Designing a minibinder for a nucleotidyltransferase substrate binding protein

The target is a nucleotidyltransferase substrate binding protein from Gammaproteobacteria.

Target sequence: MTVKDVRWKQRFNHYHNAFHELKESIVLANTRPLSKLEKQGVIQGFEYTFELAWNLLKDYLTFQGHTRLVGSRDTIREAFKRELIMNGEVWMEMIKSRNLVAHAYDREIAEQIYTDIFSLFFSELEMLYVNFLQRSREEEN

Starting binder sequence: MEERSLSEKKQELRELLNKLRSVSGDDSEELDKILEEIFKIMQEIREENRDADDDDDDDDDDDDTDKIIDWLAEVWIFVLRAALRRA

All structures and outcomes here are computed predictions of how good an interface is, and none has been checked by experiment.

Round 1. The starting binder is the first template, meaning the best design so far, and it receives M42F and D59L. M42, in helix 2, rests against target Y48, while the loop residue D59 only grazes target K58 and G71. The pair ranks far worse and is dropped. The variant cannot be placed on the target with confidence, so there are no new contacts to interpret, and neither substitution can be blamed alone.

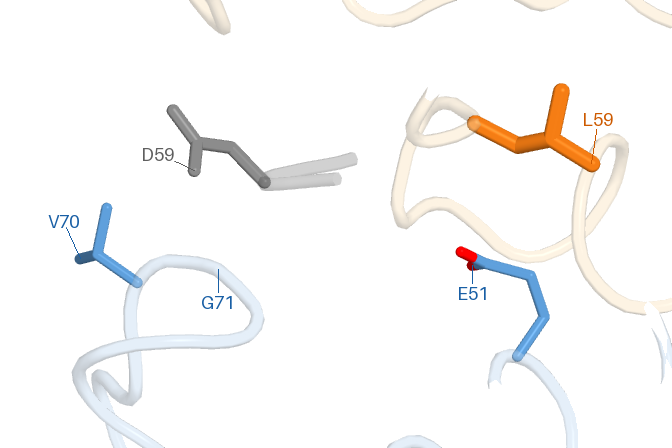
D59L near target E51, V70 and G71, with the variant laid onto the earlier design's pose, the old side chain in gray, the new one in orange and target residues in blue. Here and below, any dashes link polar atoms that lie close in one sampled model; only those that persist from model to model count as bonds in the text.

Round 2. Q43E alters a helix 2 glutamine that lightly brushes target Q44, Y48, V101 and A102. The variant scores above the template and takes its place. The only notable feature of the new glutamate is its closeness to the like charge of target E47. That would normally be unfavorable, so the contacts do not explain the gain.

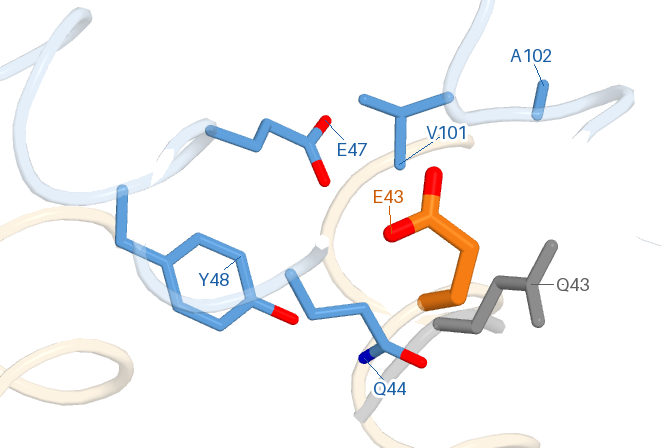
Q43E among target Q44, E47, Y48, V101 and A102.

Round 3. L84N puts a polar amide near the end of helix 3, where leucine sits against target S25, L28 and E38. This substitution is expected to hurt badly, and L84 stays. Asparagine only skims target L28 and E38. Elsewhere, binder D66 loses its salt bridge to target R7, and binder I77 and L80 lose contact with target A18 and G41, respectively. In this template, the leucine may help keep the rest of helix 3 seated.

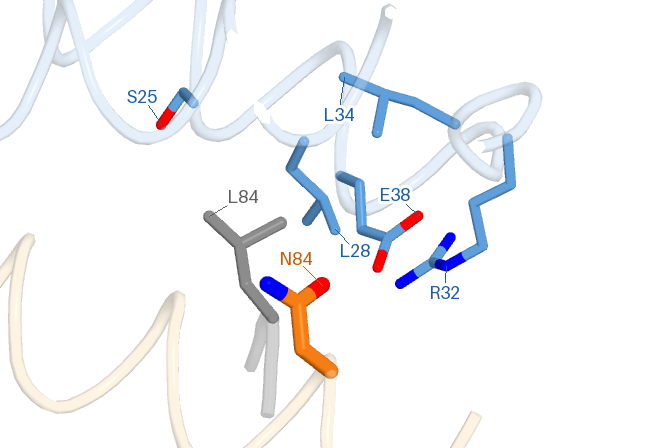
L84N with target S25, L28, R32, L34 and E38.

Round 4. D70F replaces a helix 3 aspartate that forms a salt bridge with target R11 and lies against target H14. The result ranks far lower than the template and is discarded. No reliable bound arrangement emerges. One possible reason is that phenylalanine leaves the target arginine without a polar partner at this position, though there are no contacts to confirm it.

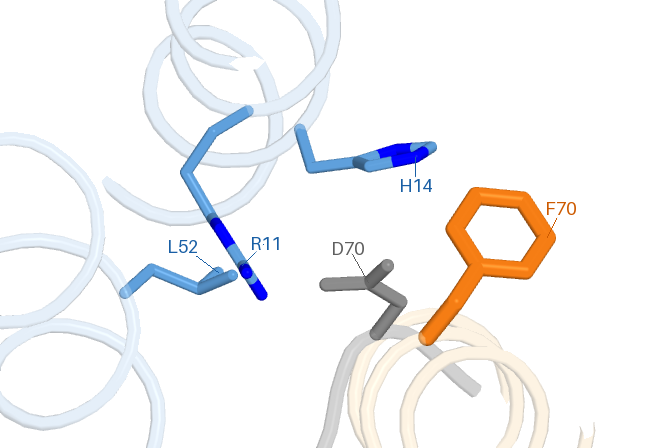
D70F beside target R11, H14 and L52.

Round 5. E43D shortens the binder glutamate that lies near the negative charge of target E47. The variant ranks worse, so E43 is retained. Aspartate stays close to the same like charge. Binder L80 gains contact with target E21, but binder R46 comes away from target Y48 and binder D66 loses its salt bridge to target R7. With the charge unchanged, side chain length or aspartate's poorer fit in helices may account for the decline.

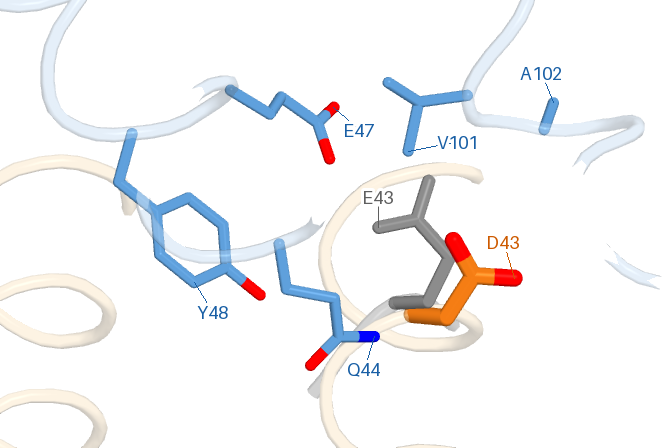
E43D near target Q44, E47, Y48, V101 and A102.

Round 6. D66S removes a charge early in helix 3, where aspartate forms salt bridges with target R7 and R11 and also leans on R11. The substitution is predicted to be harmless, but it brings no gain and is not kept. Serine hydrogen bonds to target R11, including through a backbone interaction. These bonds may make up for the lost salt bridges, which suggests that a neutral polar residue is enough here.

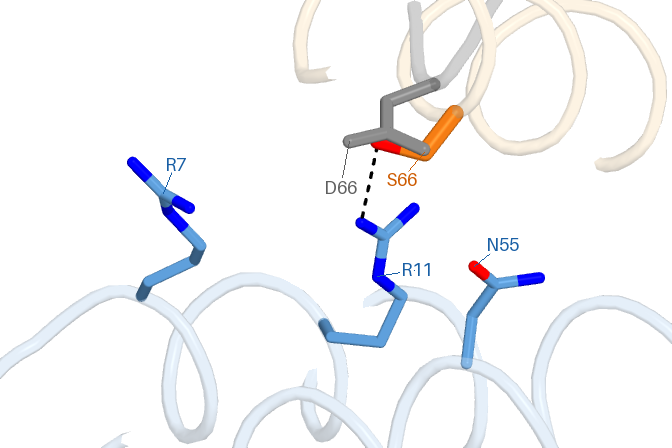
D66S with target R7, R11 and N55.

Round 7. W76L and L84Q are made together in helix 3. W76 nestles among target A18, E21, L22, G45 and Y48 and hydrogen bonds to the backbone of target G41, while L84 meets target S25, L28 and E38. The design scores far below the template and is set aside. Its position on the target is too uncertain to give contacts. Leucine can supply neither the broad ring nor the hydrogen bond of tryptophan, which is a plausible cause, but the loss of L84 was already costly in round 3 and could also be responsible.

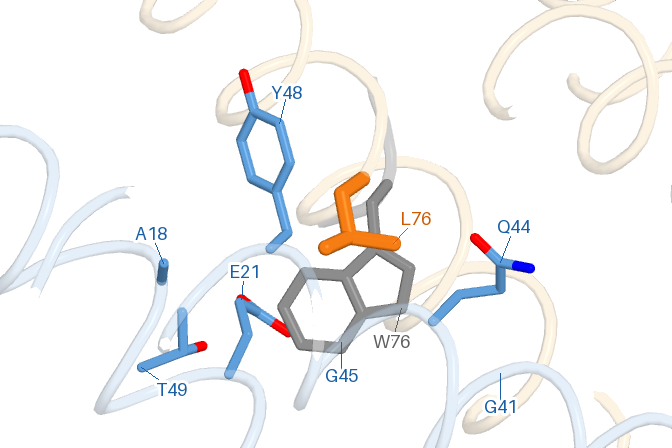
W76L among target A18, E21, G41, Q44, G45, Y48 and T49.

Round 8. R46M and L80M place methionines in helices 2 and 3. R46 lies along target E47, Y48 and E51 and forms salt bridges with both glutamates, but it is also near the positive target R98. L80 contacts target G41. Together the substitutions are predicted to be helpful, and this variant becomes the template. M46 keeps the packing against target E47, Y48 and E51 without any charge, and M80 reaches target E21 as well as G41. Binder L72 and R81 lose their packing against target Y48 and E21, respectively. Relief of repulsion from R98 and a fuller fit at position 80 are both possible reasons, and this round cannot separate them.

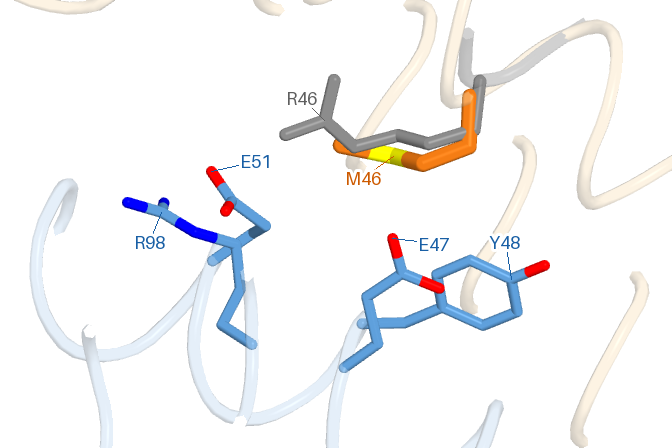
R46M beside target E47, Y48, E51 and R98.

Round 9. D32H and M42F both fall in helix 2, where D32 touches target L37 and M42 touches target Y48. The combination is predicted to be very harmful and is not adopted. Each new residue keeps its predecessor's partner, and binder L72 returns to target Y48. However, binder D66, I69 and W76 lose their packing against target R11, E51 and A18, respectively. A rigid ring at position 42 may displace helix 3, which would also fit round 1, but M42F is not isolated in either case.

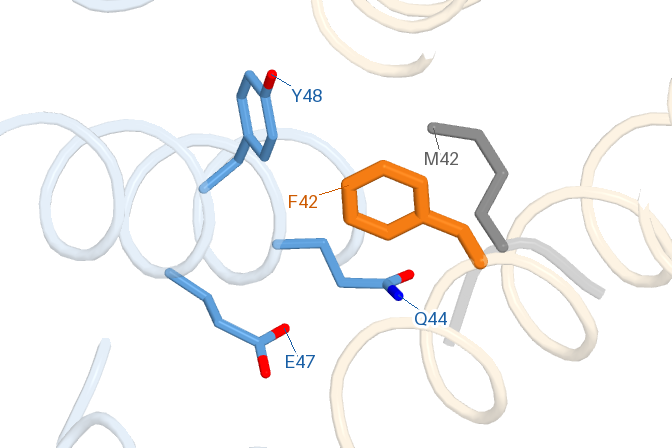
M42F near target Q44, E47 and Y48.

Round 10. F39H and M46K make helix 2 more polar. F39 covers target L37, Q40, G41 and Q44, with a backbone hydrogen bond to Q44, and M46 lies against target E47, Y48 and E51. The variant ranks much lower, leaving the template unchanged. H39 retains only target Q44, through packing and a hydrogen bond. K46 keeps the methionine's contacts and restores salt bridges to target E47 and E51. Binder E43 gains a hydrogen bond to target Y48, and binder L72 and W76 pick up target Y48 and Q44, respectively. The lost nonpolar cover at position 39, the return of positive charge at 46, or both may outweigh these additions.

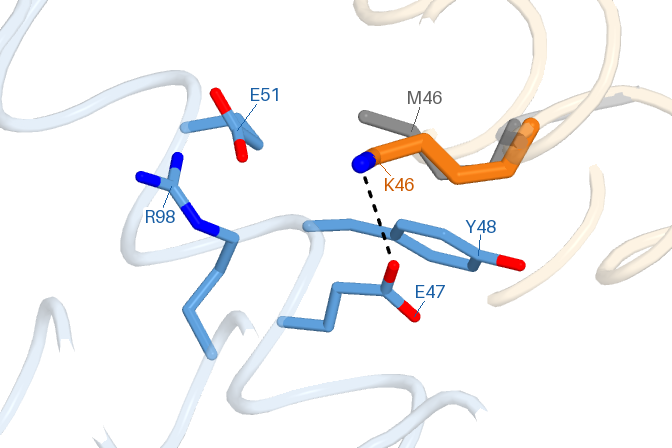
M46K with target E47, Y48, E51 and R98.

Round 11. A83L enlarges a helix 3 alanine that scarcely reaches target E38. The design ranks about level with the template, which keeps A83. Leucine settles against target L37 and E38, so there appears to be room for it, but extra packing at this end of the helix seems to add little.

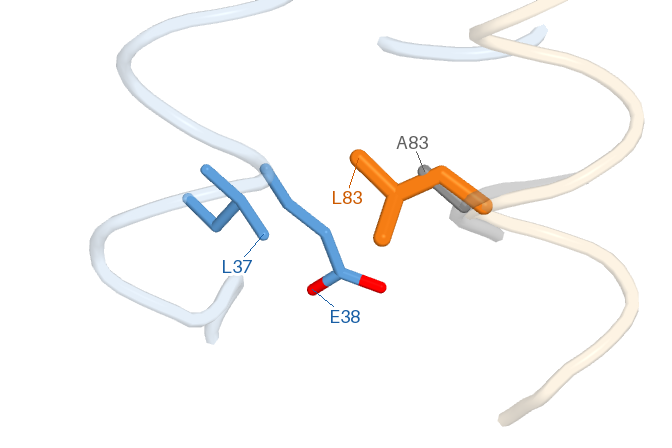
A83L beside target L37 and E38.

Round 12. D70Y exchanges the aspartate that pairs with target R11 and touches target H14 for tyrosine. It is expected neither to help nor to hurt, and D70 stays. The ring lies against target R11, H14 and L52, and binder L72 regains target Y48. In return, binder F39 loses target L37, and binder D66 loses its packing and backbone hydrogen bond with target R11. These gains and losses may cancel. The contrast with phenylalanine in round 4 could reflect tyrosine's hydroxyl group or the changed template.

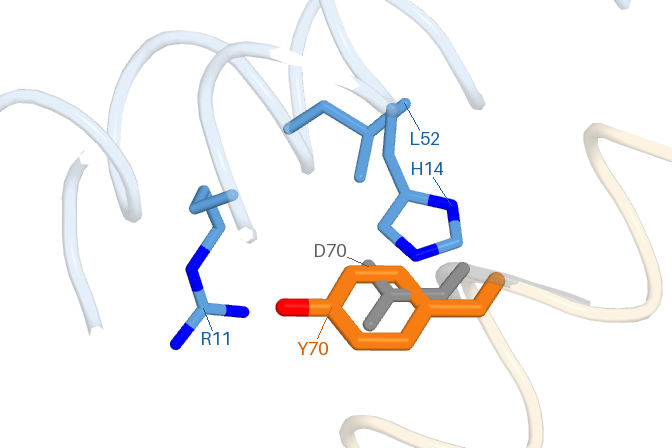
D70Y near target R11, H14 and L52.

Round 13. K9L is combined with L84N. K9, in helix 1, has no lasting contact with the target, whereas L84 rests on target S25, L28 and E38. The pair scores about the same as the template and is not carried forward. L9 makes no steady contact either, and N84 holds on to target L28. L84N was far more damaging in round 3, so its cost seems to depend on the rest of the binder. The methionines now at 46 and 80 may steady the interface, although an effect of K9L cannot be excluded.

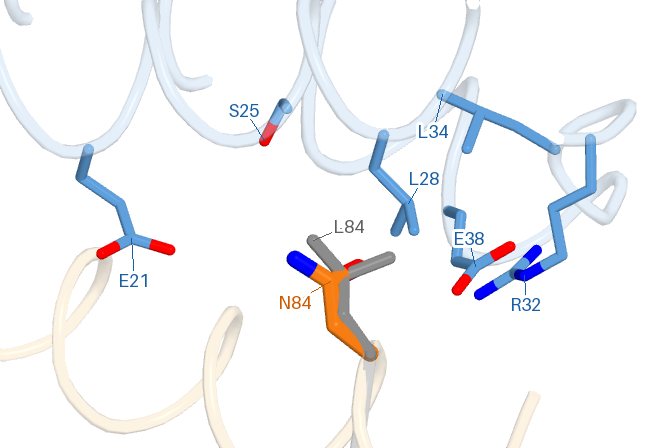
L84N among target E21, S25, L28, R32, L34 and E38.

Round 14. R81K swaps one basic residue for another in helix 3, where arginine forms a salt bridge with target E21. The swap is predicted to be harmless, with no advantage, so the template keeps R81. Lysine makes the same salt bridge, suggesting that either positive side chain can serve this glutamate.

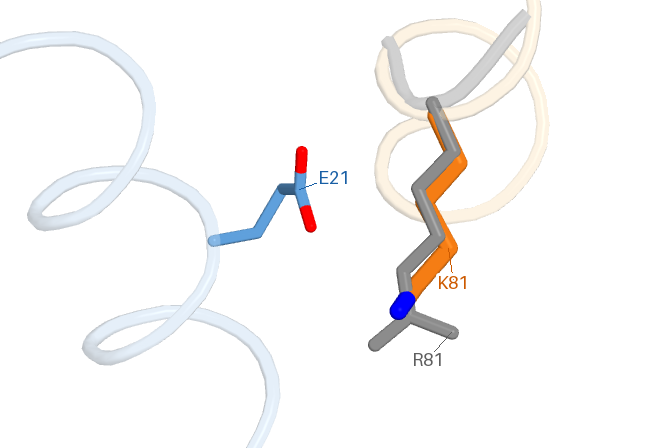
R81K beside target E21.

Round 15. D70Y and A83L are applied together in helix 3. D70 pairs with target R11 and lies against H14, and A83 makes only glancing contact with target E38. The variant ranks neither clearly better nor worse, and the template stands. Y70 hydrogen bonds to target R11 and contacts R11, H14 and L52, while L83 meets target L37 and E38. Binder L72 regains target Y48, but binder D66 loses its packing and backbone hydrogen bond with target R11, and binder E74 loses its hydrogen bond to target H14. The tyrosine appears to take over interactions from its neighbors, with little net change.

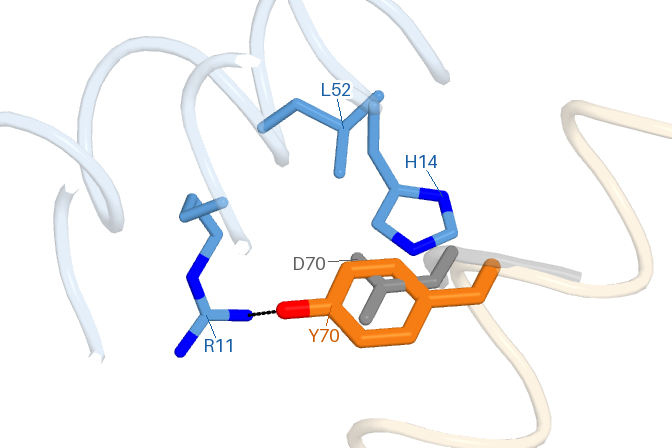
D70Y with target R11, H14 and L52.

Round 16. D59E lengthens an acidic loop residue that just brushes target V70. The design scores on a par with the template and is not kept. Glutamate finds no consistent partner on the target, so this loop position probably contributes little to the modelled interface.

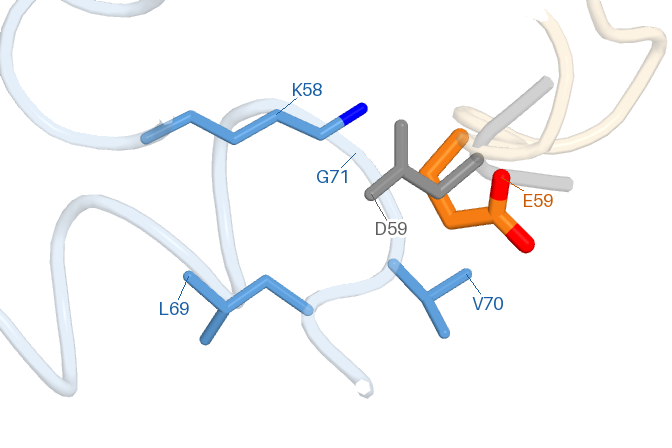
D59E near target K58, L69, V70 and G71.

Round 17. E47Q neutralizes binder E47 in helix 2, which touches target A102 and sits close to the target's own E47. The ranking hardly moves, and the glutamate is retained. Glutamine keeps the contact with A102 and hydrogen bonds to target E47, while binder R50 gains a hydrogen bond to target N99. Trading a repulsion for a hydrogen bond looks favorable, so the contacts leave the lack of improvement unexplained.

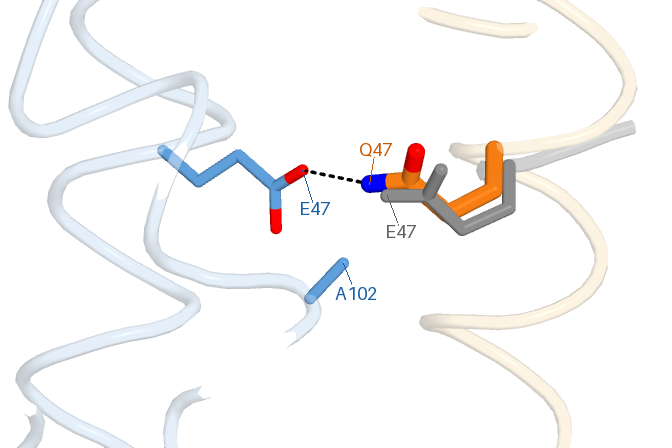
Binder E47Q beside target E47 and A102.

Round 18. A83K introduces a positive charge in helix 3, where alanine only grazes target E38. The substitution is expected to make little difference, and A83 remains. Lysine lies against target E38 without forming a salt bridge. As with leucine, the position seems to accept a longer side chain without benefiting from it.

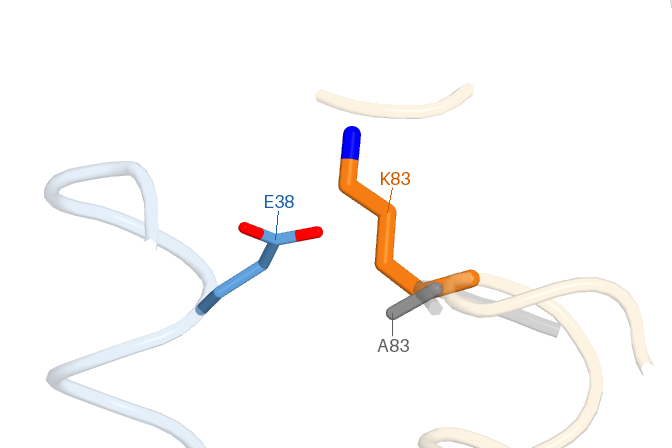
A83K next to target E38.

Round 19. D70Y is paired with A73V in helix 3. D70 has its salt bridge to target R11 and contact with H14, while A73 is only just within reach of target A18, Y48 and L52. The pair ranks about even with the template and is not adopted. Y70 hydrogen bonds to target R11 and rests on H14 and L52, V73 fits against target A18 and Y48, and binder E43 gains contact with target V101 and A102. Binder D66 again loses its packing and backbone hydrogen bond with target R11, and binder E74 its hydrogen bond to target H14, which may offset the added packing.

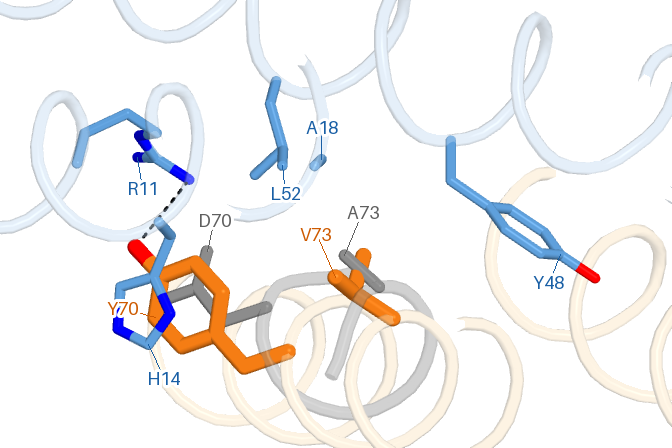
D70Y and A73V among target R11, H14, A18, Y48 and L52.

The best design overall is the template from round 8, carrying Q43E, R46M and L80M. It ranks far higher than the starting binder, and its interface is predicted with confidence.

Final binder sequence: MEERSLSEKKQELRELLNKLRSVSGDDSEELDKILEEIFKIMEEIMEENRDADDDDDDDDDDDDTDKIIDWLAEVWIFVMRAALRRA

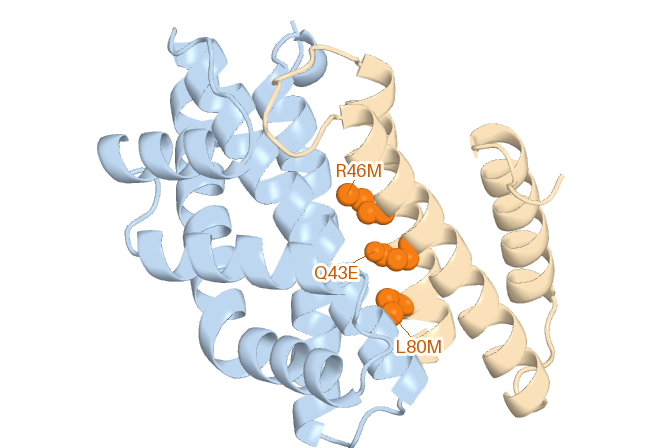
The whole final complex, with the target in pale blue, the binder in pale orange and the side chains that differ from the start as orange spheres.

For this target, the predictions favor a largely nonpolar face built from binder helices 2 and 3. In helix 2, F39 covers target L37, Q40, G41 and Q44, M42 meets target Y48, and M46 lies along target E47, Y48 and E51. In helix 3, W76 fills the space between target A18, L22, G45 and Y48 and bonds to the G41 backbone, supported by binder I69, I77, M80 and L84. Large aromatics at 39 and 76 and flexible methionines at 42, 46 and 80 are the favored choices, although the evidence for each comes from paired substitutions. At binder position 43, glutamate is preferred to both glutamine and aspartate.

Around this face, the predictions allow more freedom. Binder position 66 accepts aspartate or serine and position 70 aspartate or tyrosine, both facing target R11, while position 81 accepts arginine or lysine opposite target E21. Larger side chains at binder positions 59, 73 and 83 bring no predicted gain.

The predictions argue against phenylalanine at binder position 70 and against the combinations containing M42F, W76L, or F39H with M46K. Leucine is the safer choice at 84, since asparagine is tolerated in only one of the settings tried. Salt bridges from position 46 to target E47 and E51 appear dispensable, as the best design covers that acidic patch with an uncharged side chain.